# Antibody Fv binding to a DUF2249 domain-containing protein

The target is a DUF2249 domain-containing protein from Candidatus Thioglobus.

Target sequence: MQEIDVRDFPPCEPLEISLKAAQALQGVERVKIIHKQIPYPLFEMLKTQGFKYTLEEKSANLFHVIISKG

Starting Fv, with each chain numbered sequentially: VH: DVKLVESGGGLVKLGGSLKLSCAASGFTGLYYLMSWVRQTPEKRLELVAVIEDESDETYYPDTVKGRFTISRDNAQNTLYLQMSSLKSEDTALYYCARFVFLLDGFEAYWGQGTTLTVSS VL: DVVMTQTPLSLPVSLGDQASISCRSSQSLDDGYGDDRLHWYLQKPGQSPKLLIYKASNRASGVPDRFSGSGSGTDFTLKISRVEAEDLGVYFCSQTRQIRPTFGGGTKLEIK

A model of the two together, with the target as the first chain:
Amino acid sequence: MQEIDVRDFPPCEPLEISLKAAQALQGVERVKIIHKQIPYPLFEMLKTQGFKYTLEEKSANLFHVIISKG
Amino acid sequence: DVKLVESGGGLVKLGGSLKLSCAASGFTGLYYLMSWVRQTPEKRLELVAVIEDESDETYYPDTVKGRFTISRDNAQNTLYLQMSSLKSEDTALYYCARFVFLLDGFEAYWGQGTTLTVSS
Amino acid sequence: DVVMTQTPLSLPVSLGDQASISCRSSQSLDDGYGDDRLHWYLQKPGQSPKLLIYKASNRASGVPDRFSGSGSGTDFTLKISRVEAEDLGVYFCSQTRQIRPTFGGGTKLEIK
């Protein structure tokens, strides 16, 4: 499973990177995106585009979004 | 409108089991958590089970882990809490609650609650 | 877990008084988008909790403007400018900076 860390990117880039990674998924592949906060904008976009996702709260500033094709 | 109605509470002996139900209606396609929150006789609120919107991932605090199981039946729009090995500390008013997370907002919906009393 | 500490635990008032309730969190509730994920509920006697204030300072639908929320980071305040009988009950703060909420211990607003 590919992992992409977006915690240190400037504003707006975490969403763009996360969506590009999701759109590149094939078959049963999954990607983990590592965020420093709950990525509220990402959830609506993933849901609208038919992706599945899980939000894992790891610590105060560590959240994993695991994305797969629906 | 969102509506949550709990049922199944009652009097149970120590070590017993009970299943709570929550009938849920009026939900939209927003990211949310369905949960059970209990209110102790001292009026403290404590989250005891969560099930996530899309993934059916669950969470339990250590106080109930291994004894409580949350589940849902999307076809019937019903949330459940299966409780076993009940202790006196589990005596509380149990709420079904839905928390909706938005960038520009936050929504919280609570049922009326159903009472569990654990007796010796 | 994020620990939420409310003060006072009991707040006796006369009708028409101003009331102020404090809530402190064990970590910052700043959500990274310019808001604090701190919420206030009122639980009237015999009722379930109802959302009053969300994201520190936003009144929920139907909540009178005598209720106001303020604060940021770890320190938050709920104020009631003129207490009415319908305002009596238990007030809770809660955080959703983490997706699983935690709650303050409650503040009972009651008549002297």
């Amino acid at each position: 499973m590919q992992e992409i860390d977006v915690r240190d990117f400037p504003p707006c880039e975490p969403l763009e990177i996360s969506l590009k990674a999701a759109q590149a998924l094939q078959g049963v592949e999954r990607v983990k995106i590592i965020h420093k906060q709950i990525p509220y904008p990402l959830f609506e976009m993933l849901k609208t585009q038919g992706f599945k996702y899980t939000l894992e709260e790891k610590s105060a500033n560590l959240f994993h979004v695991i994305i797969s094709k629906g | 409108d969102v509506k949550l109605v709990e049922s199944g509470g009652g009097l149970v002996k120590l070590g017993g089991s009970l299943k709570l139900s929550c009938a849920a209606s009026g939900f939209t396609g927003l990211y949310y958590l369905m949960s059970w929150v209990r209110q102790t006789p001292e009026k403290r609120l404590e989250l005891v089970a969560v099930i996530e919107d899309e993934s059916d991932e669950t969470y339990y605090p250590d106080t109930v882990k291994g004894r409580f199981t949350i589940s849902r039946d999307n076809a019937q729009n019903t949330l459940y809490l299966q409780m076993s090995s009940l202790k006196s500390e589990d005596t509380a008013l149990y709420y079904c609650a839905r928390f909706v997370f938005l960038l520009d907002g936050f929504e919280a919906y609570w049922g009326q609650g159903t009472t569990l009393t654990v007796s010796s | 877990d994020v620990v939420m500490t409310q003060t006072p635990l009991s707040l006796p008032v006369s009708l028409g008084d101003q009331a102020s309730i404090s809530c402190r969190s064990s970590q910052s509730l700043d959500d990274g988008y310019g808001d604090d994920r701190l919420h206030w509920y009122l639980q009237k006697p015999g009722q379930s909790p109802k959302l009053l204030i969300y994201k520190a300072s936003n009144r929920a639908s139907g909540v009178p403007d005598r209720f106001s929320g303020s604060g940021s980071g770890t320190d938050f305040t709920l104020k009631i400018s003129r207490v009415e009988a319908e305002d009596l009950g238990v007030y809770f703060c809660s955080q959703t900076r983490q997706i699983r909420p935690t709650f303050g211990g409650g503040t009972k607003l009651e008549i002297k």

All structures and binding effects described here come from computation, not from experiment.

## The heavy-chain loops and the target's helix and strand

Round 1 combines heavy L103I in CDR-H3 with light R37Q in CDR-L1. After these edits, the binder is predicted to hold the target more tightly than the starting design does. Heavy Leu103 rests on target Pro41, whereas isoleucine also reaches Glu44 and Met45 and forms a backbone hydrogen bond with Glu44. Its branched side chain may fit this helical surface better. Light Gln37 stays against target Tyr40 without the arginine's hydrogen bond, and heavy Glu52 loses its bond to the backbone of target Leu55. Neither edit can be credited alone, and both enter the running best.

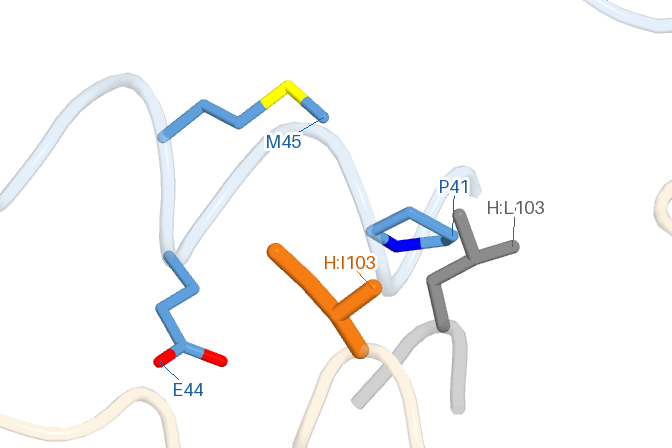
Heavy L103I beside target Pro41, Glu44 and Met45, with the old binder laid onto the new pose; in close-ups the old side chain is gray, the new one orange and the target blue. Only one of the repeated predictions is pictured each time, with dashes for its possible hydrogen bonds; the description keeps to bonds found in a majority of the models.

Round 2 pairs heavy L30K in CDR-H1 with heavy E57L in CDR-H2. The change seems to hurt predicted binding greatly. Heavy Lys30 keeps the backbone hydrogen bond to target Lys47, but brings a positive charge near that lysine. Heavy Leu57 removes an acid from beside target Glu56 and lies against Leu55, which looks favorable. Although new contacts appear elsewhere, CDR-L3 loses its hydrogen bonds to target Ala60 and Asn61. The cost cannot be assigned to either edit, and both are dropped.

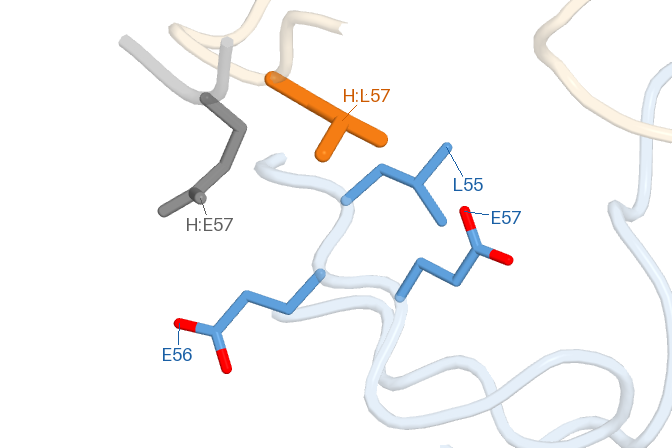
Heavy E57L with target Leu55, Glu56 and Glu57.

Round 3 tests heavy Y31D in CDR-H1. Compared with the running best, modelled binding is worse. Heavy Tyr31 lies among target Tyr40, Phe43 and Tyr53. Aspartate gains a salt bridge with Lys47 and hydrogen bonds to Lys47 and Tyr53, but leaves Tyr40 and Phe43, while heavy Glu54 comes away from Tyr53. Polar bonds apparently do not repay the loss of a ring in this aromatic cluster, so tyrosine stays.

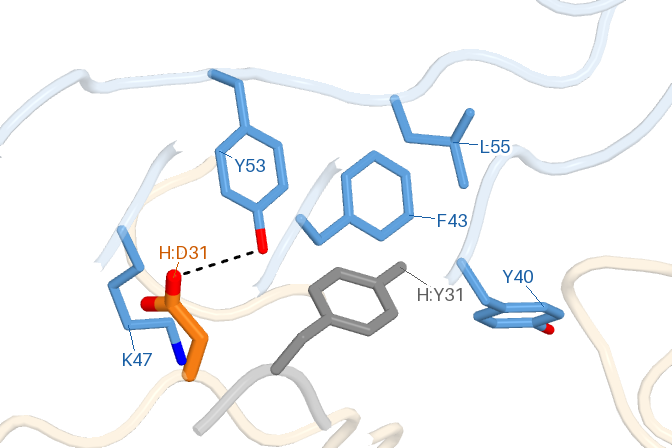
Heavy Y31D with target Tyr40, Phe43, Lys47, Tyr53 and Leu55.

In round 4, after heavy Y59S in CDR-H2, the binder is expected to hold the target more loosely than the running best does. Heavy Tyr59 leans on target Glu57 and hydrogen-bonds to its backbone. Serine makes no lasting contact, and light Ile99 also slips off target Leu55. A hydroxyl seems to need the reach of the ring to engage this strand. The edit is dropped.

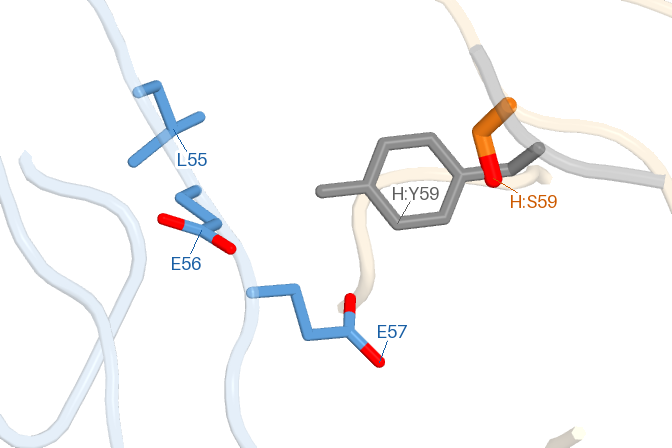
Heavy Y59S with target Leu55, Glu56 and Glu57.

## CDR-L3 and CDR-H3 at the Ala60 loop and Tyr40

Round 5 introduces light Q98L in CDR-L3, a change that seems to help predicted binding. Light Gln98 touches target Glu57 and Ala60 and hydrogen-bonds to the Ala60 backbone. Leucine gives up the bond but keeps both neighbors. A compact nonpolar group may suit the alanine methyl and the carbon stem of the glutamate, and it costs less than an amide to remove from water. The edit joins the running best.

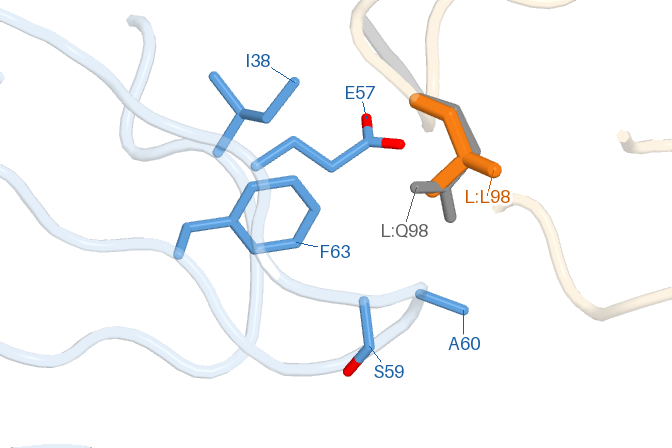
Light Q98L with target Ile38, Glu57, Ser59, Ala60 and Phe63.

Round 6 makes light R97Q, also in CDR-L3. Modelled binding is about equivalent to that of the running best. Light Arg97 lies along target Gln37 and hydrogen-bonds to Asn61 and the Ala60 backbone. Glutamine only grazes target Gln37, Ile38 and Phe63, while light Tyr33 gains a hydrogen bond to target His35. Either the arginine's bonds contribute little overall or the new bond compensates. Arginine is retained.

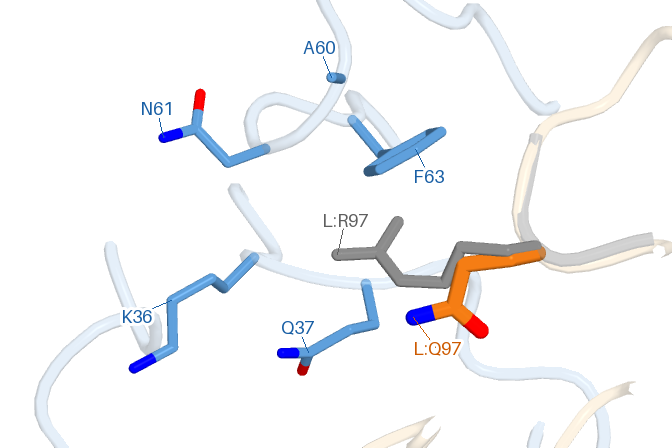
Light R97Q with target Lys36, Gln37, Ala60, Asn61 and Phe63.

In round 7, after heavy F101L in CDR-H3, the predicted hold on the target is looser than that of the running best. Both side chains meet target Tyr40, and light Asp31 and Tyr33 now engage it too. However, heavy Tyr31 loses Tyr40, and heavy Ile103 loses Met45 and its hydrogen bond to Glu44. The phenyl ring may therefore both pair with the target's tyrosine and position the neighboring heavy-chain residues. Phenylalanine stays.

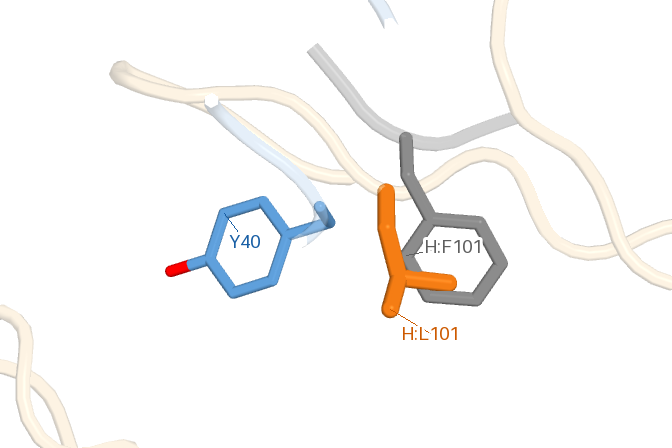
Heavy F101L with target Tyr40.

Round 8 tries light R100K in CDR-L3, which seems to do little to predicted binding. Light Arg100 forms a salt bridge with target Glu57 in the starting design, but in the running best it has no persistent partner, and neither does lysine. Light Ile99 loses contact with target Leu55 at no evident cost. The position appears to accept either basic residue, and arginine is kept.

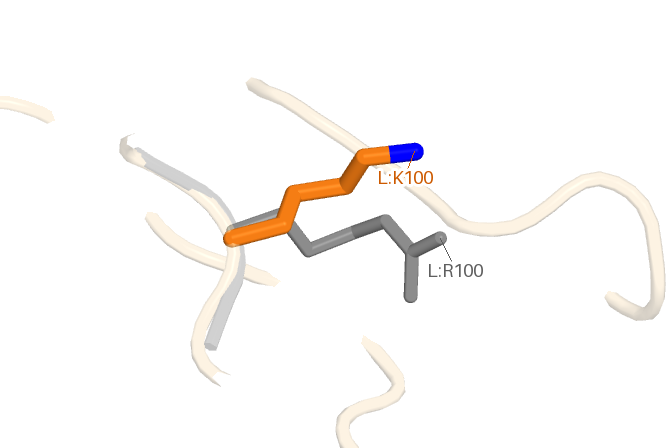
Light R100K, with no target residue near enough to be drawn.

## CDR-L1 and the surrounding loops

Round 9 combines heavy L102I in CDR-H3 with light D31F in CDR-L1. Against the running best, computed binding is far worse. Beforehand, heavy Leu102 only brushes target Glu44, and light Asp31 only brushes target Gln37. The variant cannot be placed reliably on the target, so there are no new contacts to interpret and neither edit can be singled out. Both are discarded.

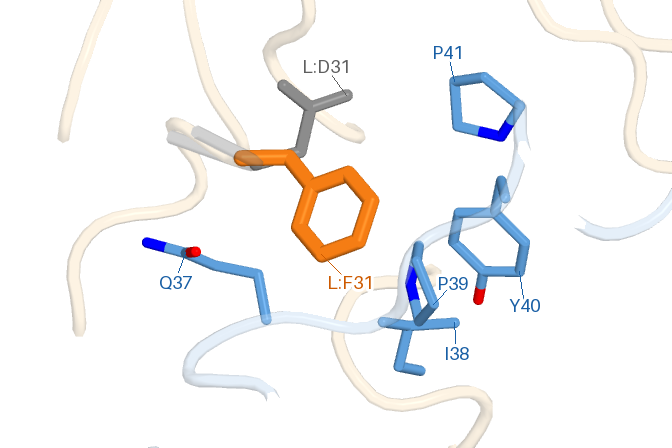
Light D31F laid onto the earlier design's pose, with target Gln37, Ile38, Pro39, Tyr40 and Pro41.

In round 10, after heavy Y31L and light D31H, the binder is predicted to hold the target far more loosely than the running best does. Heavy Leu31 leaves the aromatic cluster and merely skims target Lys47, against which heavy Glu54 no longer rests. Light His31 makes fuller contact with target Gln37 than aspartate does. Losing the tyrosine ring is a plausible cost, as in round 3, but the histidine may contribute too. Neither edit is kept.

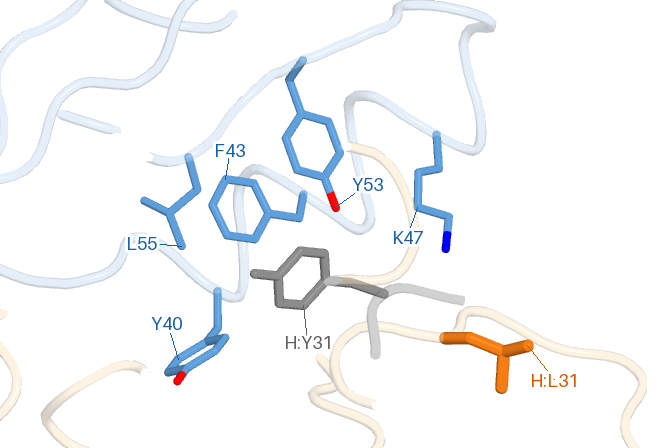
Heavy Y31L with target Tyr40, Phe43, Lys47, Tyr53 and Leu55.

Round 11 makes light L98K, which seems to hurt predicted binding severely. Lysine stays against target Ala60 and hydrogen-bonds to its backbone, but loses the leucine's contact with Glu57 and forms no salt bridge there. Light Arg97 loses its own bond to Ala60, and heavy Glu54 no longer rests against target Lys47. The lysine may compete with the adjacent arginine for the same backbone. As with glutamine, a hydrogen bond from this position appears less useful than a nonpolar fit, and leucine stays.

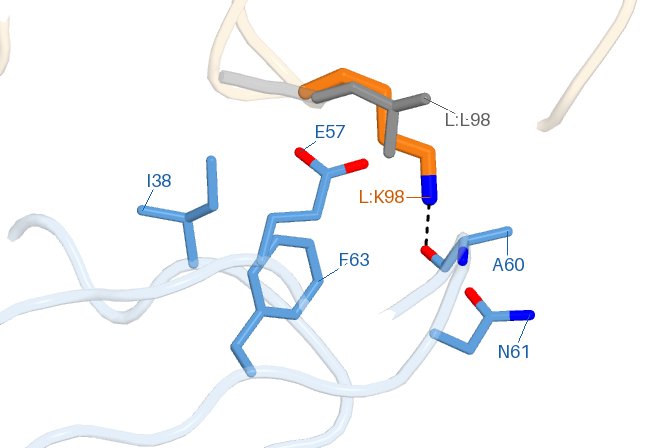
Light L98K with target Ile38, Glu57, Ala60, Asn61 and Phe63.

Round 12 pairs heavy Y31N with heavy E52R in CDR-H2. Relative to the running best, the modelled result is far worse. Heavy Asn31 keeps target Phe43 and hydrogen-bonds to the Tyr40 backbone, but loses the ring contacts with Tyr40 and Tyr53. Heavy Arg52 remains against target Leu55 and adds a bond to Tyr53. Nearby, heavy Leu30 trades its hydrogen bond to target Lys47 for a simple contact, heavy Glu54 stops resting on Lys47, and heavy Ser55 leaves target Thr54. The lost ring, the charge reversal in an acidic loop near Lys47, or both could be responsible. Both edits are dropped.

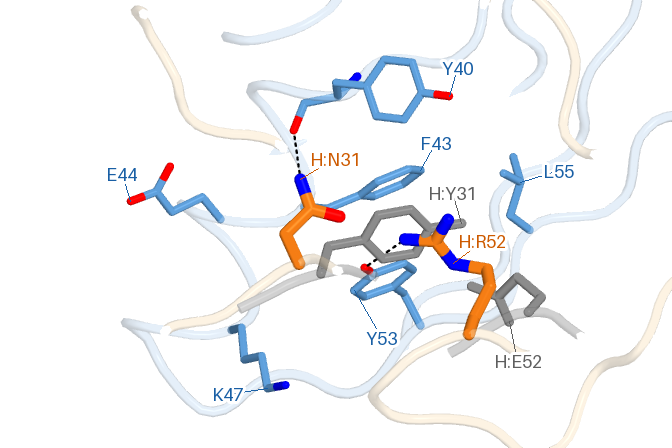
Heavy Y31N and E52R with target Tyr40, Phe43, Glu44, Lys47, Tyr53 and Leu55.

In round 13, after heavy Y59K and light L98F, the expected grip is far weaker than that of the running best. Despite its opposite charge, heavy Lys59 hardly meets target Glu57, and the tyrosine's bond to the strand backbone is gone. Light Phe98 keeps target Glu57 and Ala60 and extends to Phe63, but light Arg97 loses its bond to Ala60, and heavy Glu57 comes up against target Glu56. Round 4 suggests that removing heavy Tyr59 explains part of the loss, while the phenylalanine's share is unresolved. Neither edit is kept.

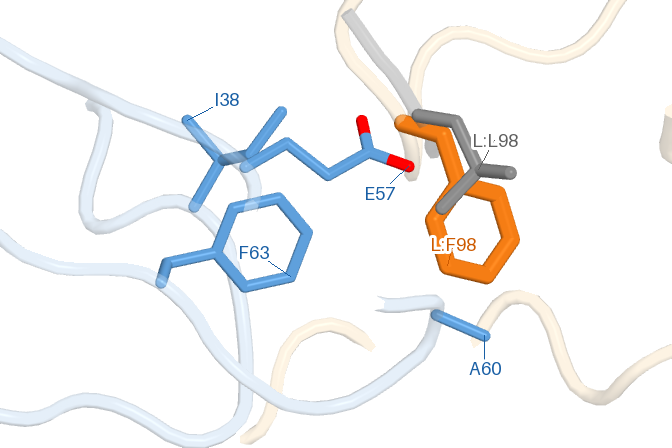
Light L98F with target Ile38, Glu57, Ala60 and Phe63.

Round 14 tests light D31L alone. The change seems to do great harm to predicted binding. Light Asp31 makes only marginal contact with target Gln37, yet with leucine the complex has no dependable modelled arrangement. The contacts do not explain this. The aspartate may support the shape of CDR-L1 or supply a useful charge, which would also fit the paired phenylalanine and histidine variants. It is retained.

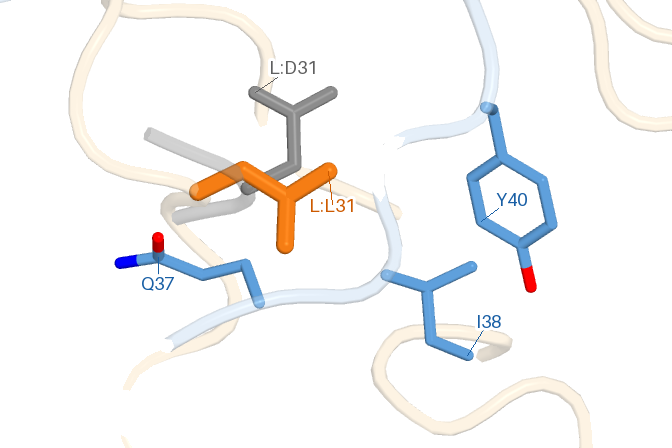
Light D31L laid onto the earlier design's pose, with target Gln37, Ile38 and Tyr40.

## The CDR3 loops of both chains

Round 15 makes light R97N. Set against the running best, computed binding is far worse. Asparagine gives up the arginine's contacts with target Gln37, Ala60 and Asn61 and only skims Ile38 and Phe63. Glutamine loses the same hydrogen bonds with little effect, so those bonds alone cannot explain the result. The shorter side chain may fill the space poorly or alter the loop's shape. Arginine stays.

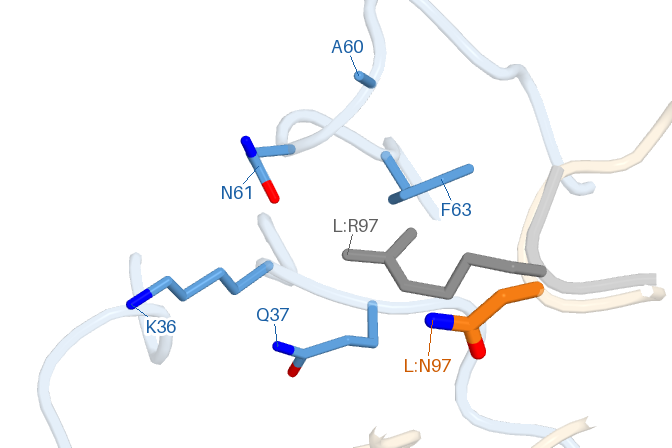
Light R97N with target Lys36, Gln37, Ala60, Asn61 and Phe63.

In round 16, after heavy L102G and G105K in CDR-H3, the binder is predicted to hold the target more tightly than the running best does. Heavy position 102 only grazes target Glu44 before and after, and position 105 has no stable contact in either form, so direct contacts do not account for the gain. Glycine might let the loop settle between heavy Phe101 and Ile103, or lysine might offset negative charge near Glu44. The edits are not separated, and both enter the running best.

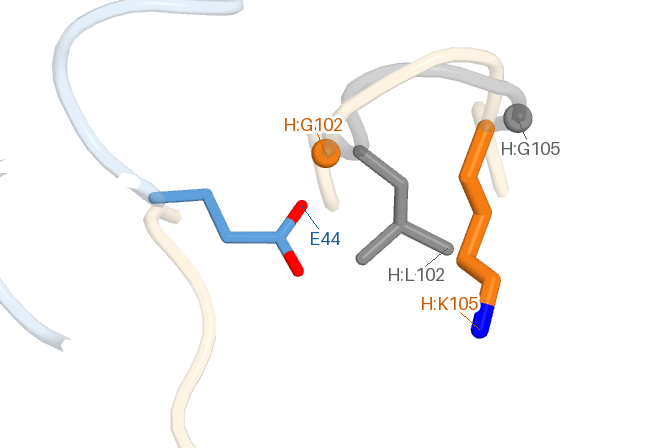
Heavy L102G and G105K with target Glu44.

Round 17 introduces light I99Y in CDR-L3, which seems to hurt predicted binding greatly. Light Ile99 sits against target Leu55 and Glu57 and forms a backbone hydrogen bond with Glu57. With tyrosine, no trustworthy placement of the binder emerges. The larger ring may not fit where the loop approaches the strand so closely. Isoleucine is kept.

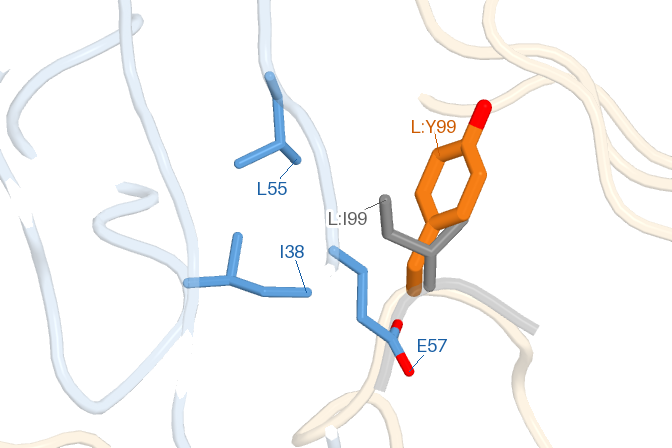
Light I99Y with target Ile38, Leu55 and Glu57.

## The complex and what the target favors

The overall best is the round 16 design, carrying heavy L102G, L103I and G105K and light R37Q and Q98L. It is predicted to bind far better than the starting design, and its interface is modelled with confidence.

Final sequence: VH: DVKLVESGGGLVKLGGSLKLSCAASGFTGLYYLMSWVRQTPEKRLELVAVIEDESDETYYPDTVKGRFTISRDNAQNTLYLQMSSLKSEDTALYYCARFVFGIDKFEAYWGQGTTLTVSS VL: DVVMTQTPLSLPVSLGDQASISCRSSQSLDDGYGDDQLHWYLQKPGQSPKLLIYKASNRASGVPDRFSGSGSGTDFTLKISRVEAEDLGVYFCSQTRLIRPTFGGGTKLEIK

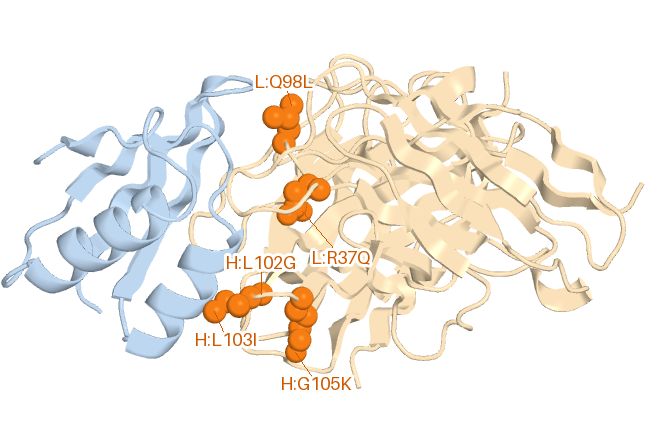
The whole final complex, with the target pale blue, the binder pale orange and side chains that differ from the start as orange spheres.

On the target's helical face, the predictions favor aromatic and nonpolar cover: tyrosine at heavy 31 against Tyr40, Phe43 and Tyr53, and phenylalanine at heavy 101 against Tyr40. Heavy Ile103 covers target Pro41, Glu44 and Met45, though its benefit is seen only together with light Gln37, just as heavy Gly102 and Lys105 are favored only as a pair. Heavy Asp53 and Glu54 form salt bridges with target Lys47, and light Tyr33 covers target Leu15, Pro39 and Pro41, but these residues are not varied.

Along the target's Leu55–Glu57 strand and Ala60 loop, the predictions favor tyrosine at heavy 59 to reach the backbone, and medium-sized aliphatic residues at light 98 and 99. Light 97 accepts the longer polar arginine or glutamine, and light 100 accepts arginine or lysine. Aspartate is preferred at light 31 despite its marginal contact.

The predictions argue against trading the interface rings for smaller side chains, and against asparagine at light 97, lysine at light 98, tyrosine at light 99 and leucine at light 31. An added hydrogen bond or salt bridge is not expected to help this interface when it displaces a well-fitted aromatic or aliphatic group.